# Substitutions in a nanobody against an EthD domain-containing protein

The starting design is a 118-residue nanobody (VHH) modelled against an EthD domain-containing protein from Physalacriaceae, with its CDR loops gathered around a short, largely helical stretch of the target.

Target sequence: MATGTIQTDRVRVALFFKRKEGLTLEEFYHHWFEGLSKMLLSSPIFVDNVLKYEQLRIDSEAAAMLKSVGFEPPEQWDGMALLEAESFEKIFAIFQSEEYKTTIGPYEDQFLQRKAAQIFPLKFAVFLDKTESNRPQT

Starting nanobody: QVQLQESGGGLVQAGGSLRLSCAASGYTDSILRTGWYRQAPGKEREFVAAIYLLDTTKYADSVKGRFTISRDNAKNTVYLQMNSLKPEDTAVYYCAARLLYGGGKLYWGQGTQVTVSS

Co-folded model of the target and the binder:
Amino acid sequence: MATGTIQTDRVRVALFFKRKEGLTLEEFYHHWFEGLSKMLLSSPIFVDNVLKYEQLRIDSEAAAMLKSVGFEPPEQWDGMALLEAESFEKIFAIFQSEEYKTTIGPYEDQFLQRKAAQIFPLKFAVFLDKTESNRPQT
Amino acid sequence: QVQLQESGGGLVQAGGSLRLSCAASGYTDSILRTGWYRQAPGKEREFVAAIYLLDTTKYADSVKGRFTISRDNAKNTVYLQMNSLKPEDTAVYYCAARLLYGGGKLYWGQGTQVTVSS
Repeated sequence: MATGTIQTDRVRVALFFKRKEGLTLEEFYHHWFEGLSKMLLSSPIFVDNVLKYEQLRIDSEAAAMLKSVGFEPPEQWDGMALLEAESFEKIFAIFQSEEYKTTIGPYEDQFLQRKAAQIFPLKFAVFLDKTESNRPQT
Repeated sequence: QVQLQESGGGLVQAGGSLRLSCAASGYTDSILRTGWYRQAPGKEREFVAAIYLLDTTKYADSVKGRFTISRDNAKNTVYLQMNSLKPEDTAVYYCAARLLYGGGKLYWGQGTQVTVSS
């Protein structure tokens, strides 16, 4: 893989979520981490089309420390997800699938505000990566 | 590292049945999907069936209604029950696993021969 160039064989999508009104953050994380993740990892179209799926939580303690040194507070998001796939079409196919419309989307409505979610289709370049993202392969 | 071993292949007459087994060992908790693929002489390897977490399944159109994929979690084994076999089903059958990690890489077994005589 070329370092420091825009990747041509993969794309990413970032999703930002707000929790459904009336939920605590802990209730949101439970549905998101335990419920949705299991549902997605059981879904053939998701597993077949997605190369990487990450759930990202804002660390409120770290955010407070950054504010103390002059960084603006983050927007009021409760969670972020990153998807990586070979193309945007593979990711979009998931949202258009029967399973998403009848099962996954309705489950998401129980704990997050789907209409308020923001979705960013992204191309990306890797300039530095000292991690071994494929470590379990060996 | 996950390791896969197929068994249960053989020679069978058209209309007959076979059950293939794919036994997994190693870090099996990381398996998201176990699938069966087949390759006939002179042809590309093709998808046959797969089983995912919570026993969701997927089948190629050519085998729907004749083949059933299933899993025995206690034995870490995935089965492919093949009924109403046709000469066109003759191939080397491979099982393959996709893991939580590894960028979508498939871990393949060695294959087992299935021959359907007319």

Residues are numbered sequentially along each chain, without an antibody numbering scheme. All structures and binding outcomes here come from computation, and none has been measured.

From CDR2, the binder's Y52 lies against target P44, V47 and D48, hydrogen bonding to D48. Binder L53 covers target L41 and S42, and L54 also meets S42. Binder T56 touches target P44 and hydrogen bonds to the S42 backbone, while K58 forms a salt bridge with D48.

From CDR1, L32 rests on target L41 and V47, and R33 touches V47 and makes another salt bridge to D48. From CDR3, R98 leans on target V47 and hydrogen bonds to the backbone of V47 and V50, while Y101 reaches P136.

Each variant is built from and compared with the current lead, initially this design. All substitutions are in the binder.

## Y52L

Y52L scores far below the starting design, which remains the lead. The tyrosine spans target P44, V47 and D48, whereas the leucine variant has no reliable pose. Leucine is hydrophobic but shorter, and probably cannot cover this surface as a flat ring does.

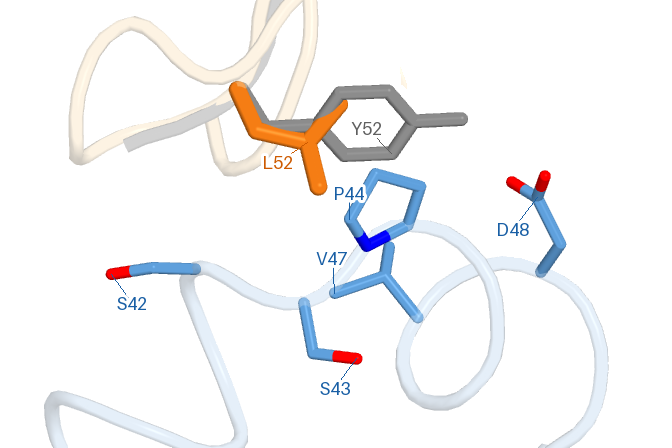
Y52L laid onto the earlier pose near target P44, V47 and D48, with the old side chain gray, the new one orange and target residues blue. In every panel, a dashed line is a polar contact in that particular model; the discussion ignores those that don't recur across predictions.

## Y52D and Y101M

Together, Y52D and Y101M underperform badly in silico and are dropped. They replace the rings that meet target P44, V47 and D48 and, in CDR3, target P136, and the model cannot place the variant confidently. An aspartate beside D48 could be repelled, though the two effects cannot be separated.

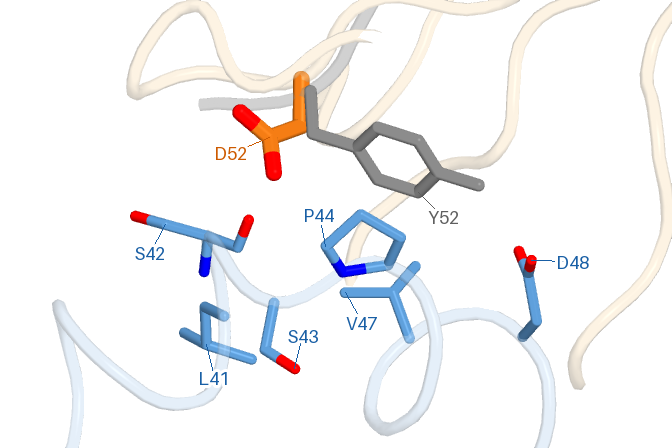
Y52D overlaid on the earlier pose beside target P44, V47 and D48.

## R33L and Y107H

With R33L and Y107H, the nanobody is less likely to bind, by the model, and neither is kept. The pose becomes uncertain. Leucine cannot reproduce the salt bridge from R33 to target D48, whereas Y107 in CDR3 only grazes target Q137. That makes R33L the likelier cause, without isolating it.

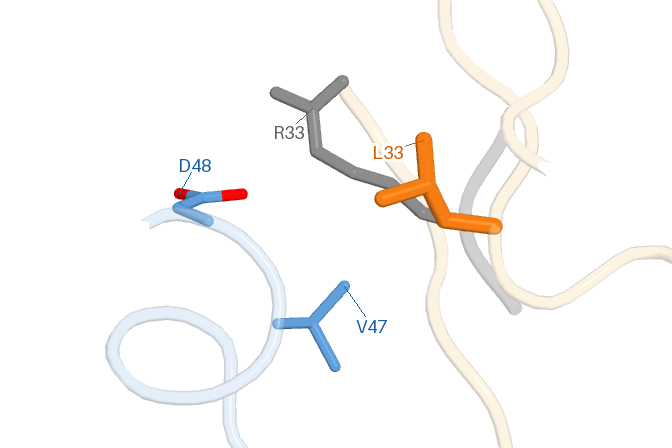
R33L beside target V47 and D48.

## R98Q

R98Q is predicted to be tolerated, scoring about level with the lead, and is not adopted. Glutamine gives up the arginine's hydrogen bonds to the backbone of target V47 and V50 and merely brushes V47. Those bonds apparently bring little net benefit.

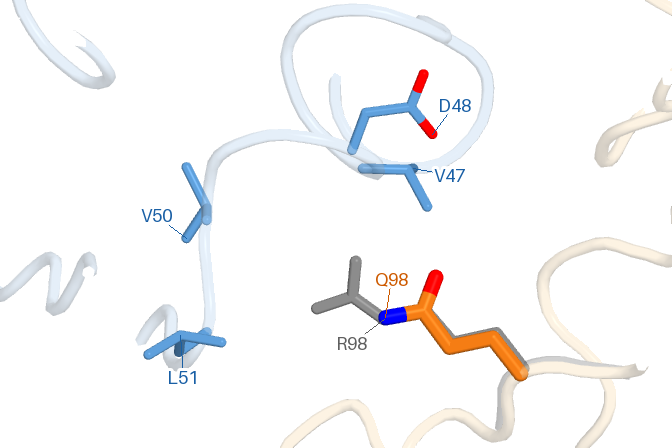
R98Q near target V47, D48, V50 and L51.

## L54S

L54S scores below the current lead and is set aside. The CDR2 leucine rests on target S42, and with serine no dependable pose emerges. A small polar side chain probably covers too little of this helical surface.

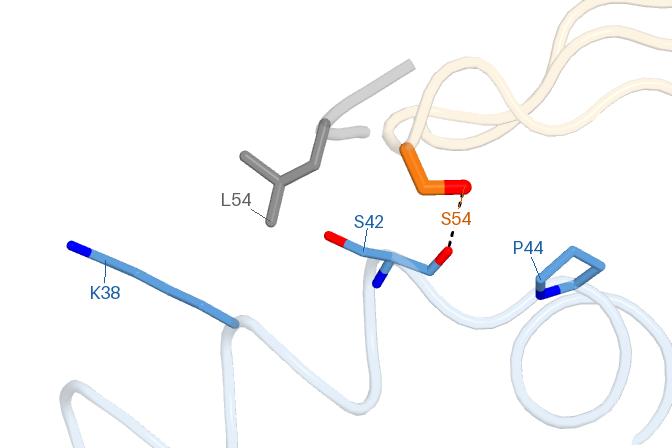
L54S near target K38, S42 and P44.

## R98D

R98D outperforms the starting design in silico and becomes the current lead. The arginine's contacts with target V47 and V50 disappear, and aspartate makes no consistent target contact of its own, so the contacts do not explain the gain. Since glutamine changes little, an indirect effect of the acid on CDR3 shape is one possibility.

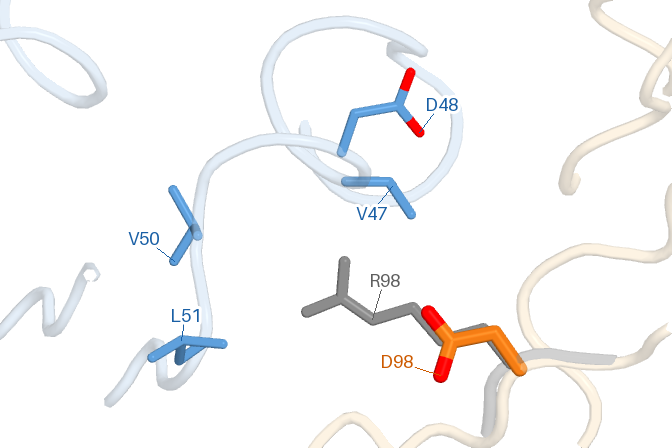
R98D near target V47, D48, V50 and L51.

## L100F

L100F scores about the same as the current lead, so leucine stays. In this lead, L100 of CDR3 lies against target L41, and phenylalanine does likewise. The larger hydrophobic group seems to fit without adding anything useful.

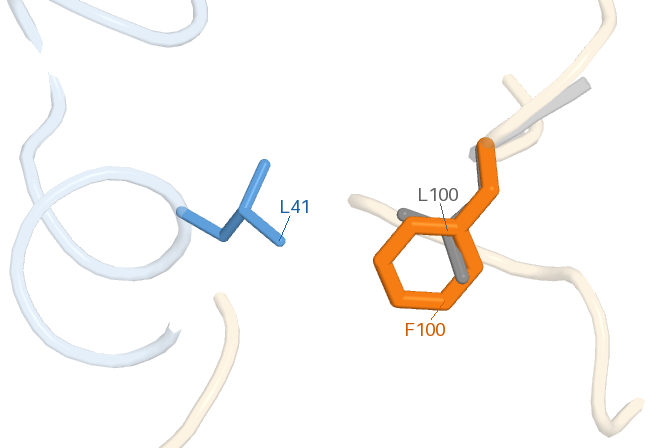
L100F beside target L41.

## R33K and L100R

The pairing of R33K and L100R is predicted to be advantageous, and both enter the current lead. Lysine preserves the salt bridge to target D48. Arginine at 100 makes only glancing contact with target L41, and binder T56 loses its hydrogen bond to the S42 backbone. These contacts offer no clear reason for the gain, and neither substitution can be credited alone.

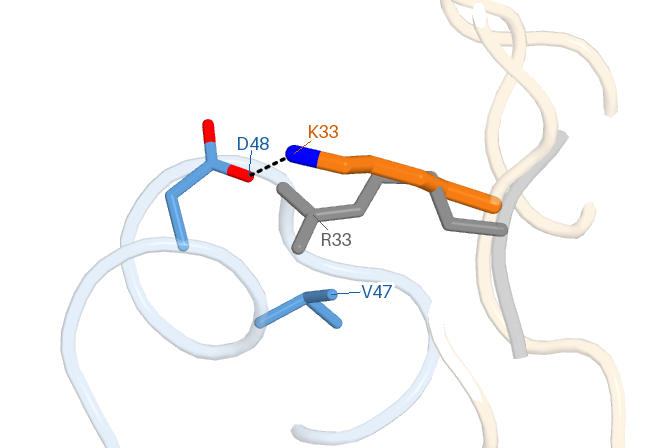
R33K beside target V47 and D48.

## R100E

R100E underperforms the current lead in silico and is discarded. Glutamate loses the arginine's light touch on target L41, and binder L32 also leaves L41, although T56 regains its bond to S42. A negative charge may be poorly suited to this hydrophobic spot near the acidic target D48.

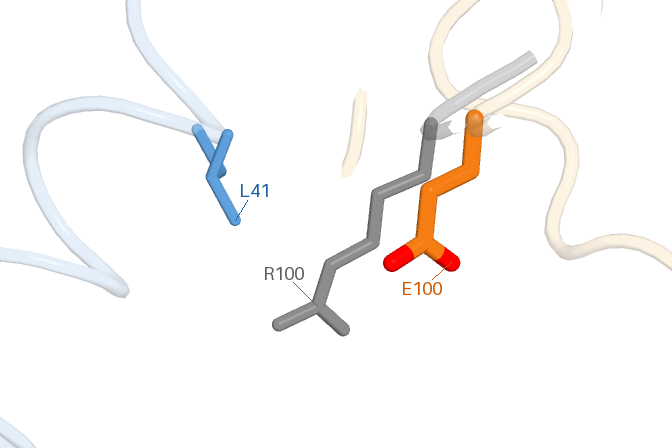
R100E near target L41.

## Y27P

Y27P leaves predicted binding essentially unchanged and is not carried forward. The CDR1 tyrosine touches P136 in the target's tail, while proline makes no lasting contact. Meanwhile, binder R100 settles onto target L41 and L53 comes off it. The tail contact appears dispensable.

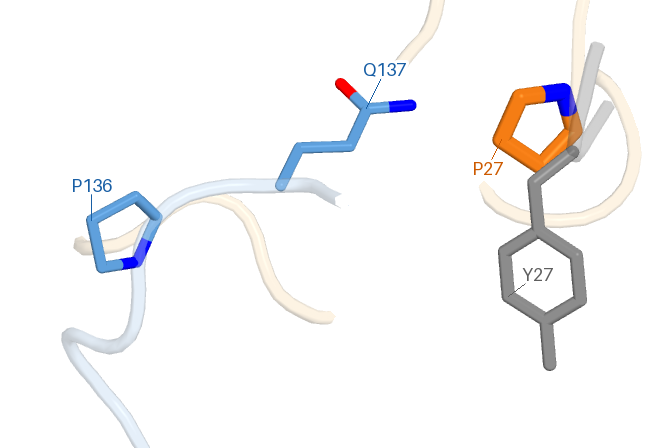
Y27P near target P136 and Q137.

## Y52E

Y52E is predicted to be severely damaging, and the tyrosine stays. In place of a ring across target P44, V47 and D48, the variant offers a flexible acid and yields no trustworthy pose. Lost packing and repulsion from D48 could both contribute.

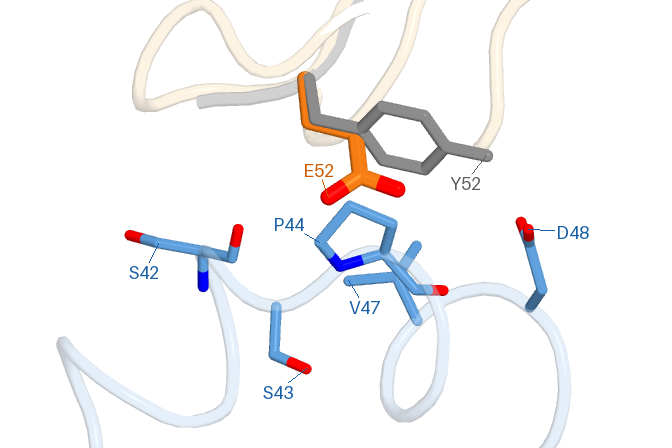
Y52E superimposed on the earlier pose near target P44, V47 and D48.

## Y52L in the updated lead

Y52L, now alongside K33, D98 and R100, scores far below the current lead and is rejected. The tyrosine's contacts with target P44, V47 and D48 again give way to an uncertain pose. The intervening substitutions do not seem to make up for the missing ring.

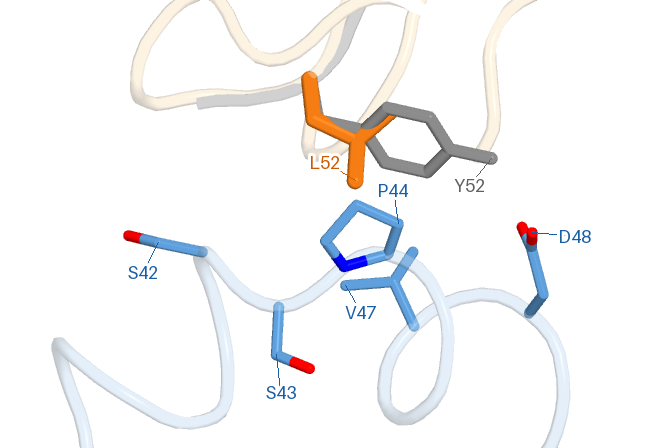
Y52L laid onto the updated lead's pose near target P44, V47 and D48.

## T56R

T56R makes the nanobody more likely to bind, by the model, and joins the current lead. Arginine keeps the threonine's contact with target P44 and adds a salt bridge to E99, on another target helix. Its length and positive charge plausibly explain the gain by reaching an acid that threonine cannot. Binder R100 also moves onto target L41 as L53 leaves it.

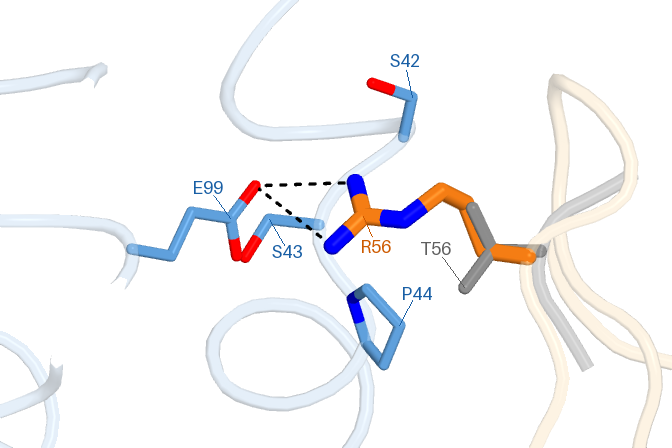
T56R with target S42, S43, P44 and E99.

## K33W and R100I

Combined, K33W and R100I underperform sharply in silico, and both are left behind. The lead's K33 pairs with target D48 and its R100 rests on L41, but the variant has no credible pose. Tryptophan removes a charge partner and adds bulk. Position 100 accommodates leucine and phenylalanine, so K33W is the stronger suspect, though isoleucine is untested alone.

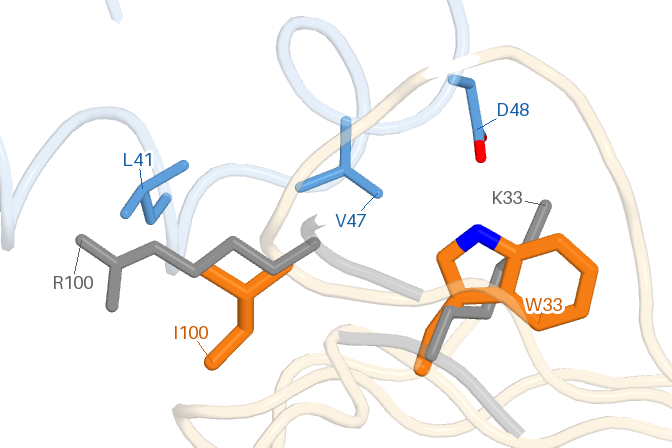
K33W and R100I overlaid on the earlier pose near target L41, V47 and D48.

## Y52F

Y52F scores on a par with the current lead, which keeps its tyrosine. Phenylalanine still covers target P44, V47 and D48 but cannot hydrogen bond to D48, and binder R100 slips off L41. Set beside the leucine results, this suggests that the aromatic ring matters much more than the hydroxyl.

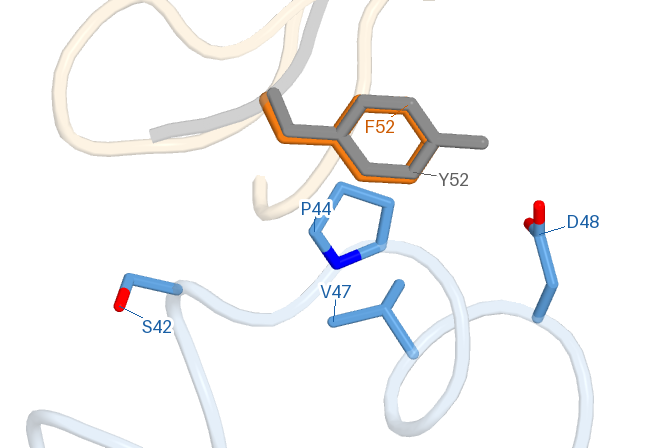
Y52F with target S42, P44, V47 and D48.

## Y52R and R56T

By the model, the variant carrying Y52R and R56T is far less likely to bind, and it is not retained. It removes both the ring over target P44, V47 and D48 and the salt bridge to E99, and its pose is unresolved. Arginine at 52 could in principle pair with D48, but any such benefit appears insufficient to offset the two losses.

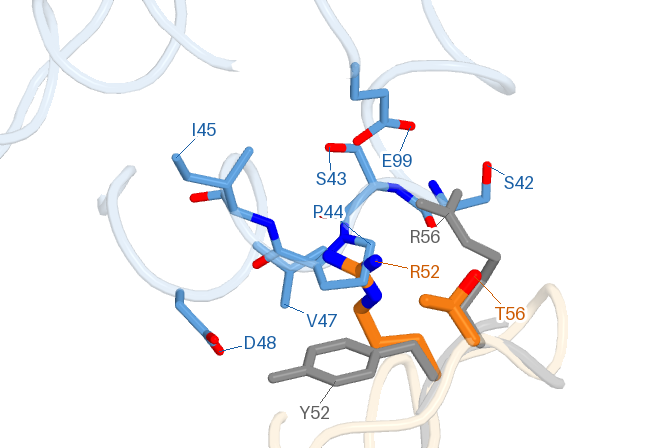
Y52R and R56T superimposed on the earlier pose near target P44, V47, D48 and E99.

## The final design

The best design overall carries R33K, T56R, R98D and L100R. It scores far above the start and has a confidently predicted interface.

Final sequence: QVQLQESGGGLVQAGGSLRLSCAASGYTDSILKTGWYRQAPGKEREFVAAIYLLDRTKYADSVKGRFTISRDNAKNTVYLQMNSLKPEDTAVYYCAADLRYGGGKLYWGQGTQVTVSS

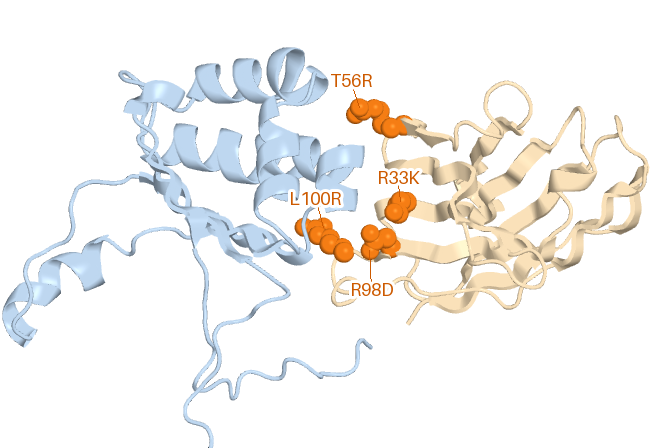
The whole final complex, with the target pale blue, the binder pale orange and the side chains that differ from the start as orange spheres.

## What this target wants from a binder

The predictions favor an aromatic ring at binder position 52, tyrosine or phenylalanine, spread across target P44, V47 and D48. Around it, leucines supply the packing: L32 on target L41 and V47, and L53 and L54 on S42.

They also favor long, positive side chains facing the target's acids, with K33 and K58 at D48 and R56 at E99. Position 100, beside target L41, accepts leucine, phenylalanine or arginine, and aspartate is preferred at 98 despite making no stable contact. Y27 touches T138 in the final complex, but its hold on the target's tail appears optional.

The changes to avoid, on these predictions, are a non-aromatic residue at 52, serine at 54 and glutamate at 100. Losing the positive charge at 33 also looks unfavorable, although that evidence comes only from paired substitutions.